The binder, a nanobody (VHH), covers a patch of its target where exposed strands make a greasy floor, with a lysine, acidic residues and an arginine set around it and loops along the edge. The target is the Peptidase M23 domain-containing protein from Pseudomonadota, and the chain used here may be one domain of it. Everything below, structures and changes in binding alike, is a computational model's prediction; none of it has been observed in an experiment.

Target sequence: MPAAVSAKGWRWPAQGQLIGRFVAGDPKRQGIDIAGNAGQPVLAAADGVVVYSGAGLVGYGELIIVKHSDEWLSAYAHNRRRLVGEGAQVKAGQQIAELGRTGTSRDMLHFEVRRNGKPVDPLQVLPPP

Starting nanobody: QVQLAETGGGLVQPGGARTLSCAASESLDFIIFMGWYRQAPGKPRELVAEILRNGATNYGDSLKGRFTISRDNAANTVNLQMNNLAPEDTALYYCNANGIMRRFGGHYWGQGTQVTVSS

The two are predicted to dock like this:
Amino acid sequence: MPAAVSAKGWRWPAQGQLIGRFVAGDPKRQGIDIAGNAGQPVLAAADGVVVYSGAGLVGYGELIIVKHSDEWLSAYAHNRRRLVGEGAQVKAGQQIAELGRTGTSRDMLHFEVRRNGKPVDPLQVLPPP
Amino acid sequence: QVQLAETGGGLVQPGGARTLSCAASESLDFIIFMGWYRQAPGKPRELVAEILRNGATNYGDSLKGRFTISRDNAANTVNLQMNNLAPEDTALYYCNANGIMRRFGGHYWGQGTQVTVSS
Repeated sequence: MPAAVSAKGWRWPAQGQLIGRFVAGDPKRQGIDIAGNAGQPVLAAADGVVVYSGAGLVGYGELIIVKHSDEWLSAYAHNRRRLVGEGAQVKAGQQIAELGRTGTSRDMLHFEVRRNGKPVDPLQVLPPP
Repeated sequence: QVQLAETGGGLVQPGGARTLSCAASESLDFIIFMGWYRQAPGKPRELVAEILRNGATNYGDSLKGRFTISRDNAANTVNLQMNNLAPEDTALYYCNANGIMRRFGGHYWGQGTQVTVSS
């Protein structure tokens, strides 16, 4: 089974139609949105450690943040259920949550990538769909 | 905006110990993770230790378990205890913090504190 992994070791965090795109400088468009079904697996996009697992950030719902290095973070929002806690070591492709609609109006994954704290277009690090 | 102030650097004898302290201008409850990195001349910056808001810790592999990170919520500080120091530990040590809870992705560095291990 071919793995859809980029040259930097990133993989798609969920299967589904891309319904929202990154727009530089737009605070409402700081990542991508992937349509899905409630309960669908949400996967870690790259190896790392879970540095946040909670619901305390307005607009994200149930949220996981993974630290991949001193440079790279990724965020996984709107989950219906988080499966990993803070401090957990995760591997690319490991299920970390179940997709949902917490903090939003439809079942989807909102996925952000940050480089040195700055939001970047996740399509620049993810493999071609 | 988070301000980070490092203290505790300086000259130390081989085999000695030293504690670095990083004071944050915001409550540690608003910081997702905080820790220490170091950079020696001509080398890449590397993770020394980090601590999450729930107290979980991670350490850089090159440190062989000699360093301990802890937090003091009353003093609003994160501390790095360094033991059995060797010349290879000579570096500029940086405090790093990420994320105020209301703003994801805030990324803050201190100015650094020099630790020099001499003979």

Numbering runs sequentially along each chain, so the nanobody numbers are not those of a standard antibody scheme. In the starting model, binder F33 (CDR1) packs on target V51, K67 and L73, and its neighbour I32 lies against V51 and Y52. Binder E50 (CDR2) forms a salt bridge with target K67, while L52 touches V51 and E86 and R53 pairs with E86. From CDR3, F104 reaches I65, L73, A75 and R114, M101 rests on G56 and L57, and H107 meets N116. This design is the first template; each mutant is compared with the template of the moment.

The first mutant carries E50->D, in CDR2. Binding after E50->D is predicted to be weaker. In the template, E50 packs on target K67 and pairs with its positive charge. D50 keeps the negative charge on a shorter side chain, and the model finds no reliable placement for it. The likely reason is reach: the acid may no longer meet the lysine as well. The template keeps E50.

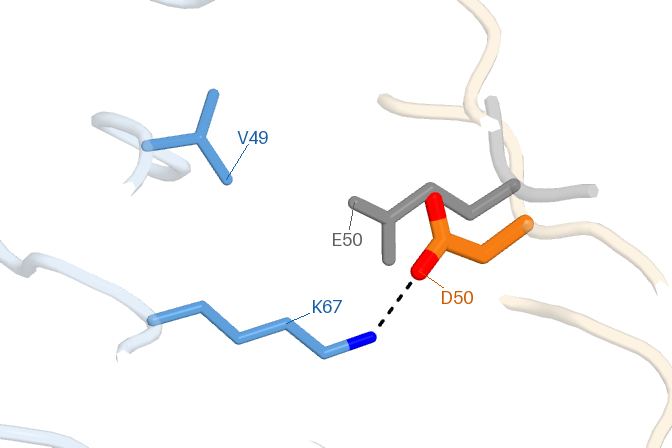
Close-up of E50->D with target residues V49 and K67; the old side chain is gray, the new one orange and the target's residues blue. Dashes in these pictures mark polar contacts in a single prediction; the text follows the consensus of the predictions, so the two can differ.

The next mutant carries F33->L, in CDR1. F33->L within the binding region of the binder is predicted to disfavor binding to the target. F33 lies on target V51, K67 and L73, a mostly greasy spot beside a lysine. Leucine is also greasy but smaller and without a ring, and its pose is too uncertain to read new contacts from. The loss probably reflects the missing aromatic surface. F33 stays in the template.

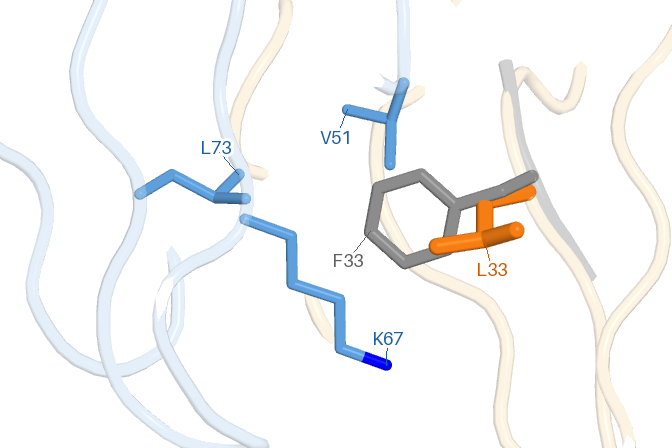
Close-up of F33->L with target residues V51, K67 and L73.

The next mutant carries L52->F, in CDR2. Adding L52->F to the binder should make binding much tighter, by the model's estimate. L52 touches target V51 and E86; F52 keeps both and also covers V49 and G87. Nearby, I32 now reaches L57, and the backbones of R53 and N54 hydrogen-bond to E86, although R53 gives up its salt bridge with that residue. A larger, flat, greasy side chain seems to suit this strand surface better. F52 enters the template.

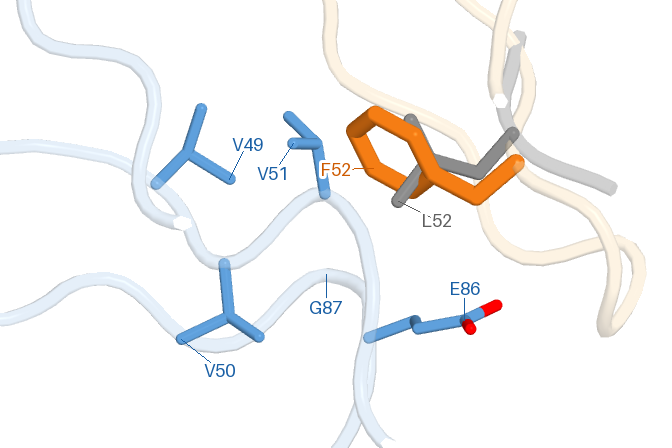
Close-up of L52->F with target residues V49, V50, V51, E86 and G87.

The next mutant carries I32->L, in CDR1, on the F52 template. I32->L is predicted to render the binder far less sticky toward the target. I32 packs on target Y52 and L57; L32 sits on V51, Y52 and I65 instead, and the whole pose shifts. Elsewhere, Y37 loses its hydrogen bond to K67, E50 no longer packs on that lysine, and F52 leaves V49. R53 regains its salt bridge with E86 and I100 finds L57, without making up the difference. Since leucine is as greasy as isoleucine, the differently branched shape is the likelier culprit. The template keeps I32.

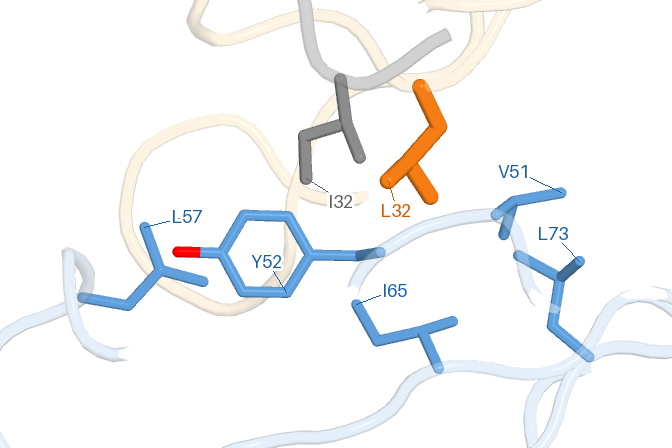
Close-up of I32->L with target residues V51, Y52, L57, I65 and L73.

The next mutant carries H107->P, in CDR3. Binding after H107->P is weaker in the prediction. In the current template, the H107 side chain hydrogen-bonds to the backbone of target D70 and packs on N116. P107 still packs on N116 but has no polar side chain to replace that hydrogen bond, which may explain the loss. I100 gains L57, while I32 loses it, M101 leaves Y52, and the R53 backbone drops its hydrogen bond to E86. H107 remains in the template.

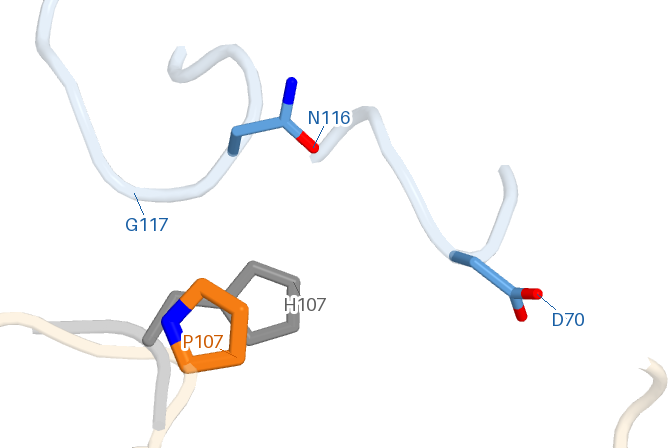
Close-up of H107->P with target residues D70, N116 and G117.

The next mutant carries F52->G, in CDR2. F52->G within the binding region of the binder strongly disfavors binding to the target, the model predicts. F52 covers target V49, V51, E86 and G87. Glycine has no side chain to cover anything, and the model gives no dependable pose for the result. Losing that greasy surface is the simplest explanation. The template keeps F52.

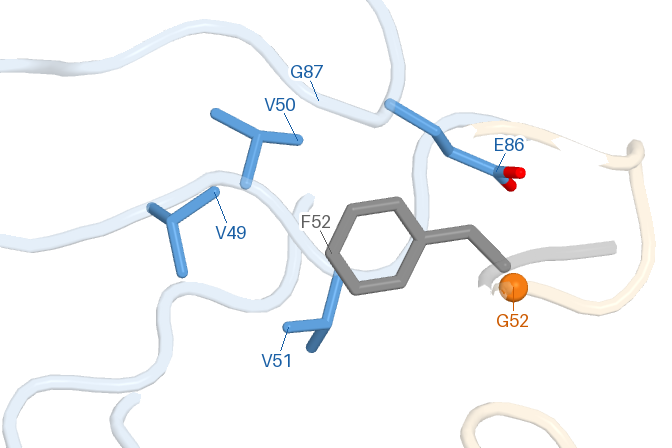
Close-up of F52->G, the variant laid onto the earlier design's pose, with target residues V49, V50, V51, E86 and G87.

The next mutant combines I100->F, R103->G and H107->P, all in CDR3. Adding I100->F, R103->G and H107->P to the binder should make binding tighter, the model predicts. I100 has no lasting contact in the template, whereas F100 packs on target L57, Y60, L63, I65, A75 and R114. R103 also lacks a steady contact; at G103 the backbone hydrogen-bonds to Q30 and R114. P107 only grazes N116 and G117, so the hydrogen bond from H107 to D70 is gone. The pose shifts: the M101 backbone now bonds to R114, the R102 side chain reaches the backbone of P27, and F104 moves onto G117. F33 gives up L73, I32 gives up L57, and the R53 backbone lets go of E86. Filling the greasy pocket with F100 may matter most, but the three changes come together and their shares cannot be separated. All three enter the template.

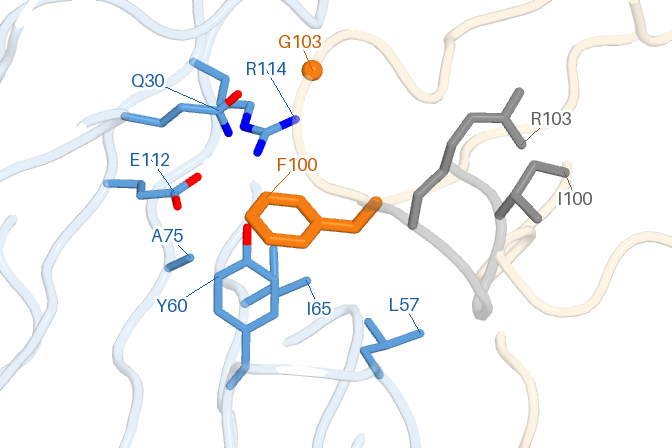
Close-up of I100->F and R103->G, the old binder laid onto the new pose, with target residues Q30, L57, Y60, I65, A75, E112 and R114.

The next mutant carries F104->G, in CDR3. F104->G is predicted to render the binder about as sticky toward the target as before. F104 packs only on target G117 in this template. G104 drops that contact and makes a backbone hydrogen bond to R114, while G103 loses its backbone bonds to Q30 and R114 and R102 loses P27. Gains and losses may roughly cancel, though the contacts alone do not prove it. The template keeps F104.

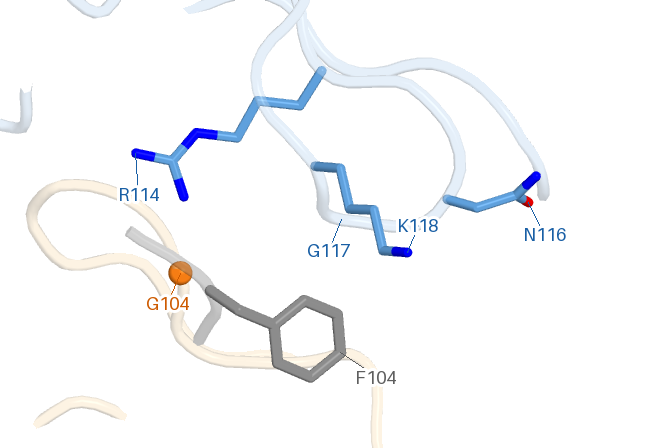
Close-up of F104->G with target residues R114, N116, G117 and K118.

The next mutant combines I32->L in CDR1, N54->R in CDR2 and F104->W in CDR3. Binding after I32->L, N54->R and F104->W is far weaker, according to the model. L32 still packs on target Y52, as I32 does. N54 bonds to E86 through both its backbone and its side chain; R54 keeps the backbone bond and the packing but not the side chain's bond to the backbone of E86. W104 finds no steady partner where F104 touches G117, and G103 loses its backbone bonds to Q30 and R114. The blame cannot be divided among the three, though I32->L was also unfavorable alone in an earlier template. None is carried forward.

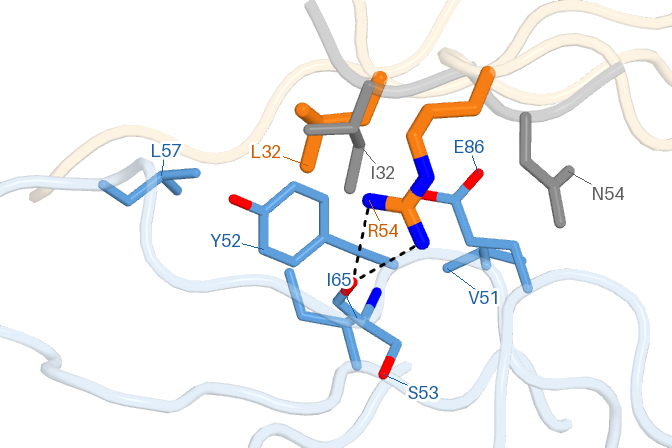
Close-up of I32->L and N54->R with target residues V51, Y52, S53, L57, I65 and E86.

The next mutant carries N58->K, in CDR2. N58->K within the binding region of the binder is predicted to disfavor binding to the target, and by a wide margin. N58 makes only marginal contact with target V49 and Q89; K58 makes no steady contact at all. F52 loses E86, while I32 gains I65, F33 gains L73 and Y37 hydrogen-bonds to D70. A long, charged chain without an acidic partner here may be costly, but the contacts do not account for so large a drop. N58 stays.

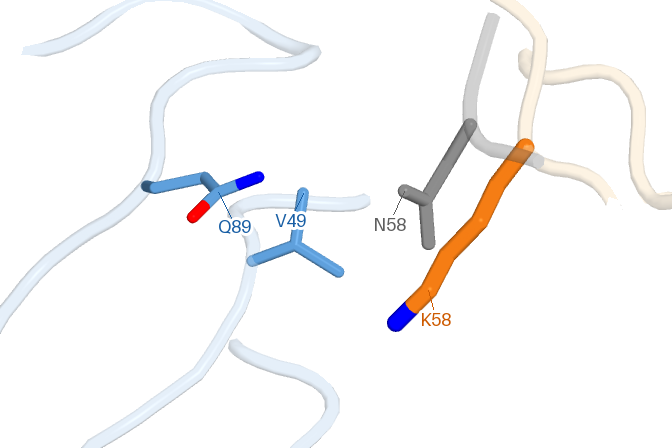
Close-up of N58->K with target residues V49 and Q89.

The next mutant combines I32->T and F33->H in CDR1 with E50->D in CDR2. Adding I32->T, F33->H and E50->D to the binder should make binding much weaker, by the model's reckoning. In the template, I32 packs on target Y52, F33 on V51 and K67, and E50 pairs with K67. None of the three replacements has a trustworthy pose. Two greasy side chains give way to more polar ones and the acid gets shorter, which plausibly hurts, but the individual effects stay mixed. The template is unchanged.

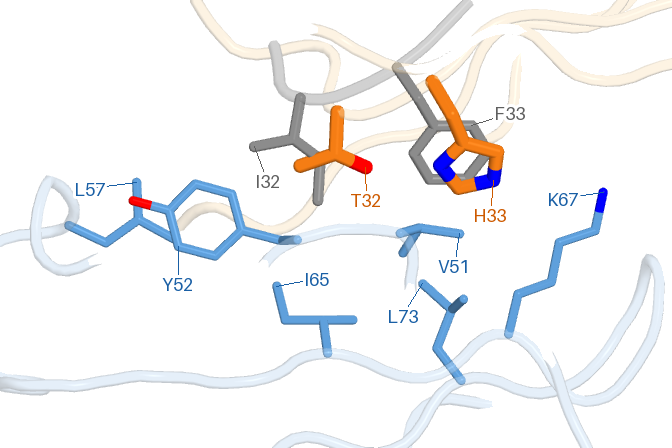
Close-up of F33->H and I32->T with target residues V51, Y52, L57, I65, K67 and L73.

The next mutant carries G106->T, in CDR3. G106->T is predicted to render the binder less sticky toward the target. G106 lightly brushes target N116 and G117; T106 brushes only G117. Meanwhile the G103 backbone loses Q30 and R114, and F104 leaves G117. R53 gains a salt bridge with E86, which does not compensate. The added side chain may disturb how this loop settles. G106 is retained.

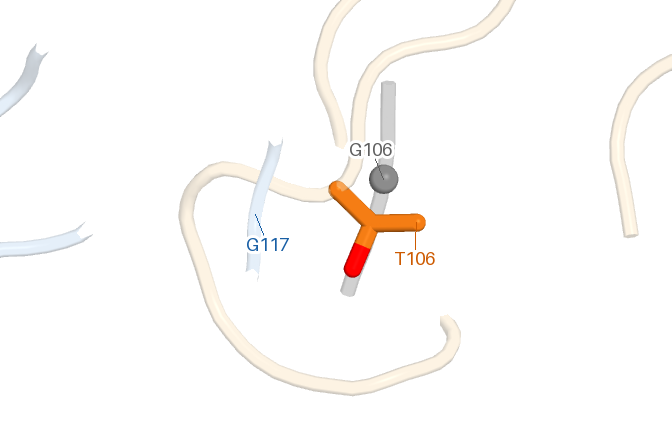
Close-up of G106->T with target residue G117.

The next mutant carries N98->M, in CDR3. Binding after N98->M is predicted to be about the same. N98 has no steady partner, and M98 packs on target L73. I32 also gains I65, Y37 gains a hydrogen bond to D70, and the R53 backbone bonds to E86. Against that, E50 stops packing on K67, R102 loses P27 and G103 loses its bond to Q30. The new greasy contact is perhaps offset by these losses. The template keeps N98.

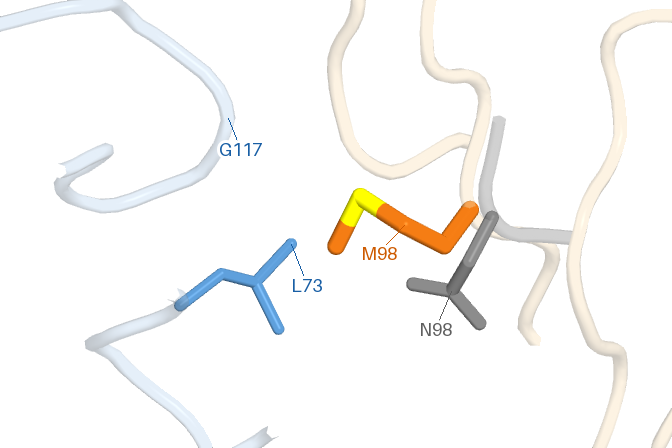
Close-up of N98->M with target residues L73 and G117.

The next mutant carries M101->F, in CDR3. M101->F within the binding region of the binder is expected to disfavor binding to the target. The M101 backbone hydrogen-bonds to target R114, and the F101 backbone does the same. No other contact changes, so the contacts leave the loss unexplained. M101 stays.

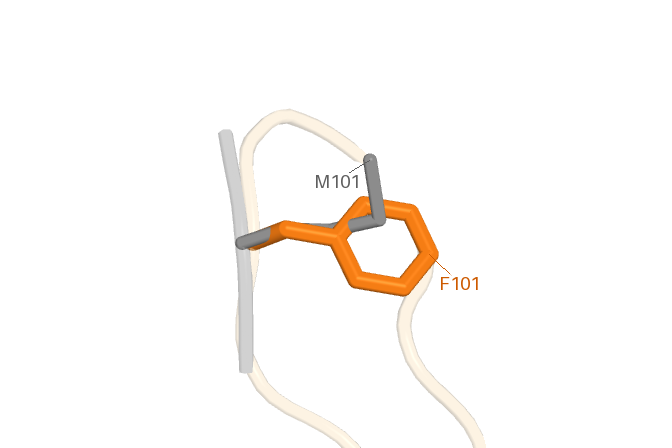
Close-up of M101->F, with no target residue close enough to be drawn.

The next mutant carries F52->Y, in CDR2. Adding F52->Y to the binder should make binding tighter, according to the prediction. Y52 packs on target V49, V51, E86 and G87, exactly the set F52 touches. Tyrosine keeps the aromatic ring and adds a polar hydroxyl, which may suit a site that mixes greasy and charged residues, but no new contact confirms this. Y52 replaces F52 in the template.

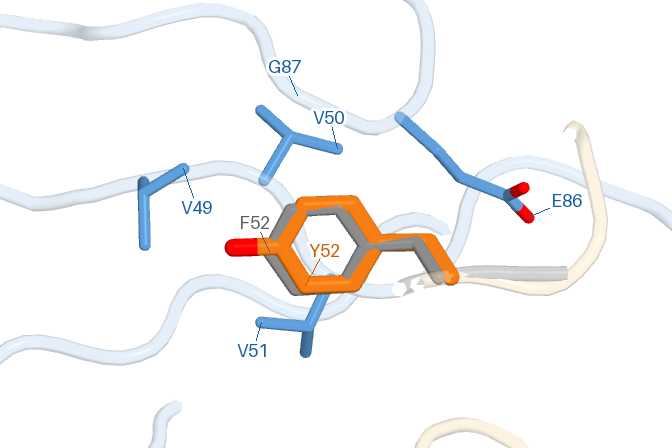
Close-up of F52->Y with target residues V49, V50, V51, E86 and G87.

That template is the overall best. It differs from the starting nanobody by L52->Y, I100->F, R103->G and H107->P, and its predicted binding is far stronger.

Final nanobody: QVQLAETGGGLVQPGGARTLSCAASESLDFIIFMGWYRQAPGKPRELVAEIYRNGATNYGDSLKGRFTISRDNAANTVNLQMNNLAPEDTALYYCNANGFMRGFGGPYWGQGTQVTVSS

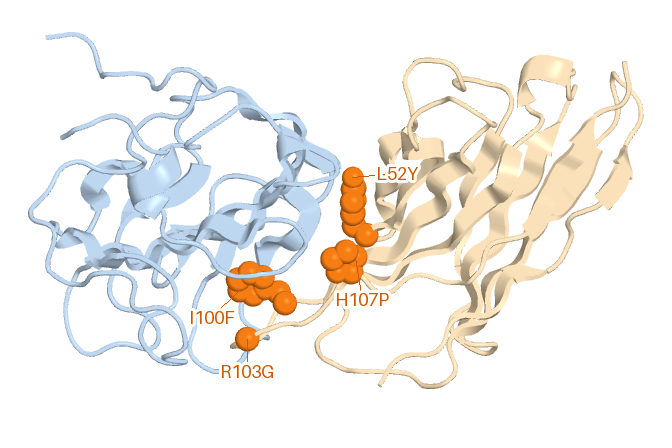
The whole final complex, with the target pale blue, the binder pale orange and the side chains that differ from the start as orange spheres.

What the predictions favor for this target is a binder with aromatic side chains over its greasy strands and a well-placed acid for its lysine. Binder position 52 wants a broad aromatic ring against V49, V51, E86 and G87: phenylalanine beats leucine, tyrosine beats phenylalanine, and glycine fails badly. Position 33 favors phenylalanine over leucine, on V51 and K67. Position 32 favors isoleucine; leucine does poorly alone and in company, and threonine appears only in a poor combination. Position 50 wants the longer acid, glutamate, for K67.

In CDR3, phenylalanine at 100 fills the pocket around L57, Y60, L63, I65, A75 and R114, while the backbone at 103 bonds to Q30 and R114. Both arrive with proline at 107, which looks unfavorable alone in an earlier template, so that trio is best treated as a set. N54 holds E86, and Y37 and R45 engage K67 and D70, though none of these three is tested alone. The predictions advise against lysine at 58, threonine at 106 and phenylalanine at 101. Positions 98 and 104 look more forgiving, since methionine at the first and glycine at the second change little.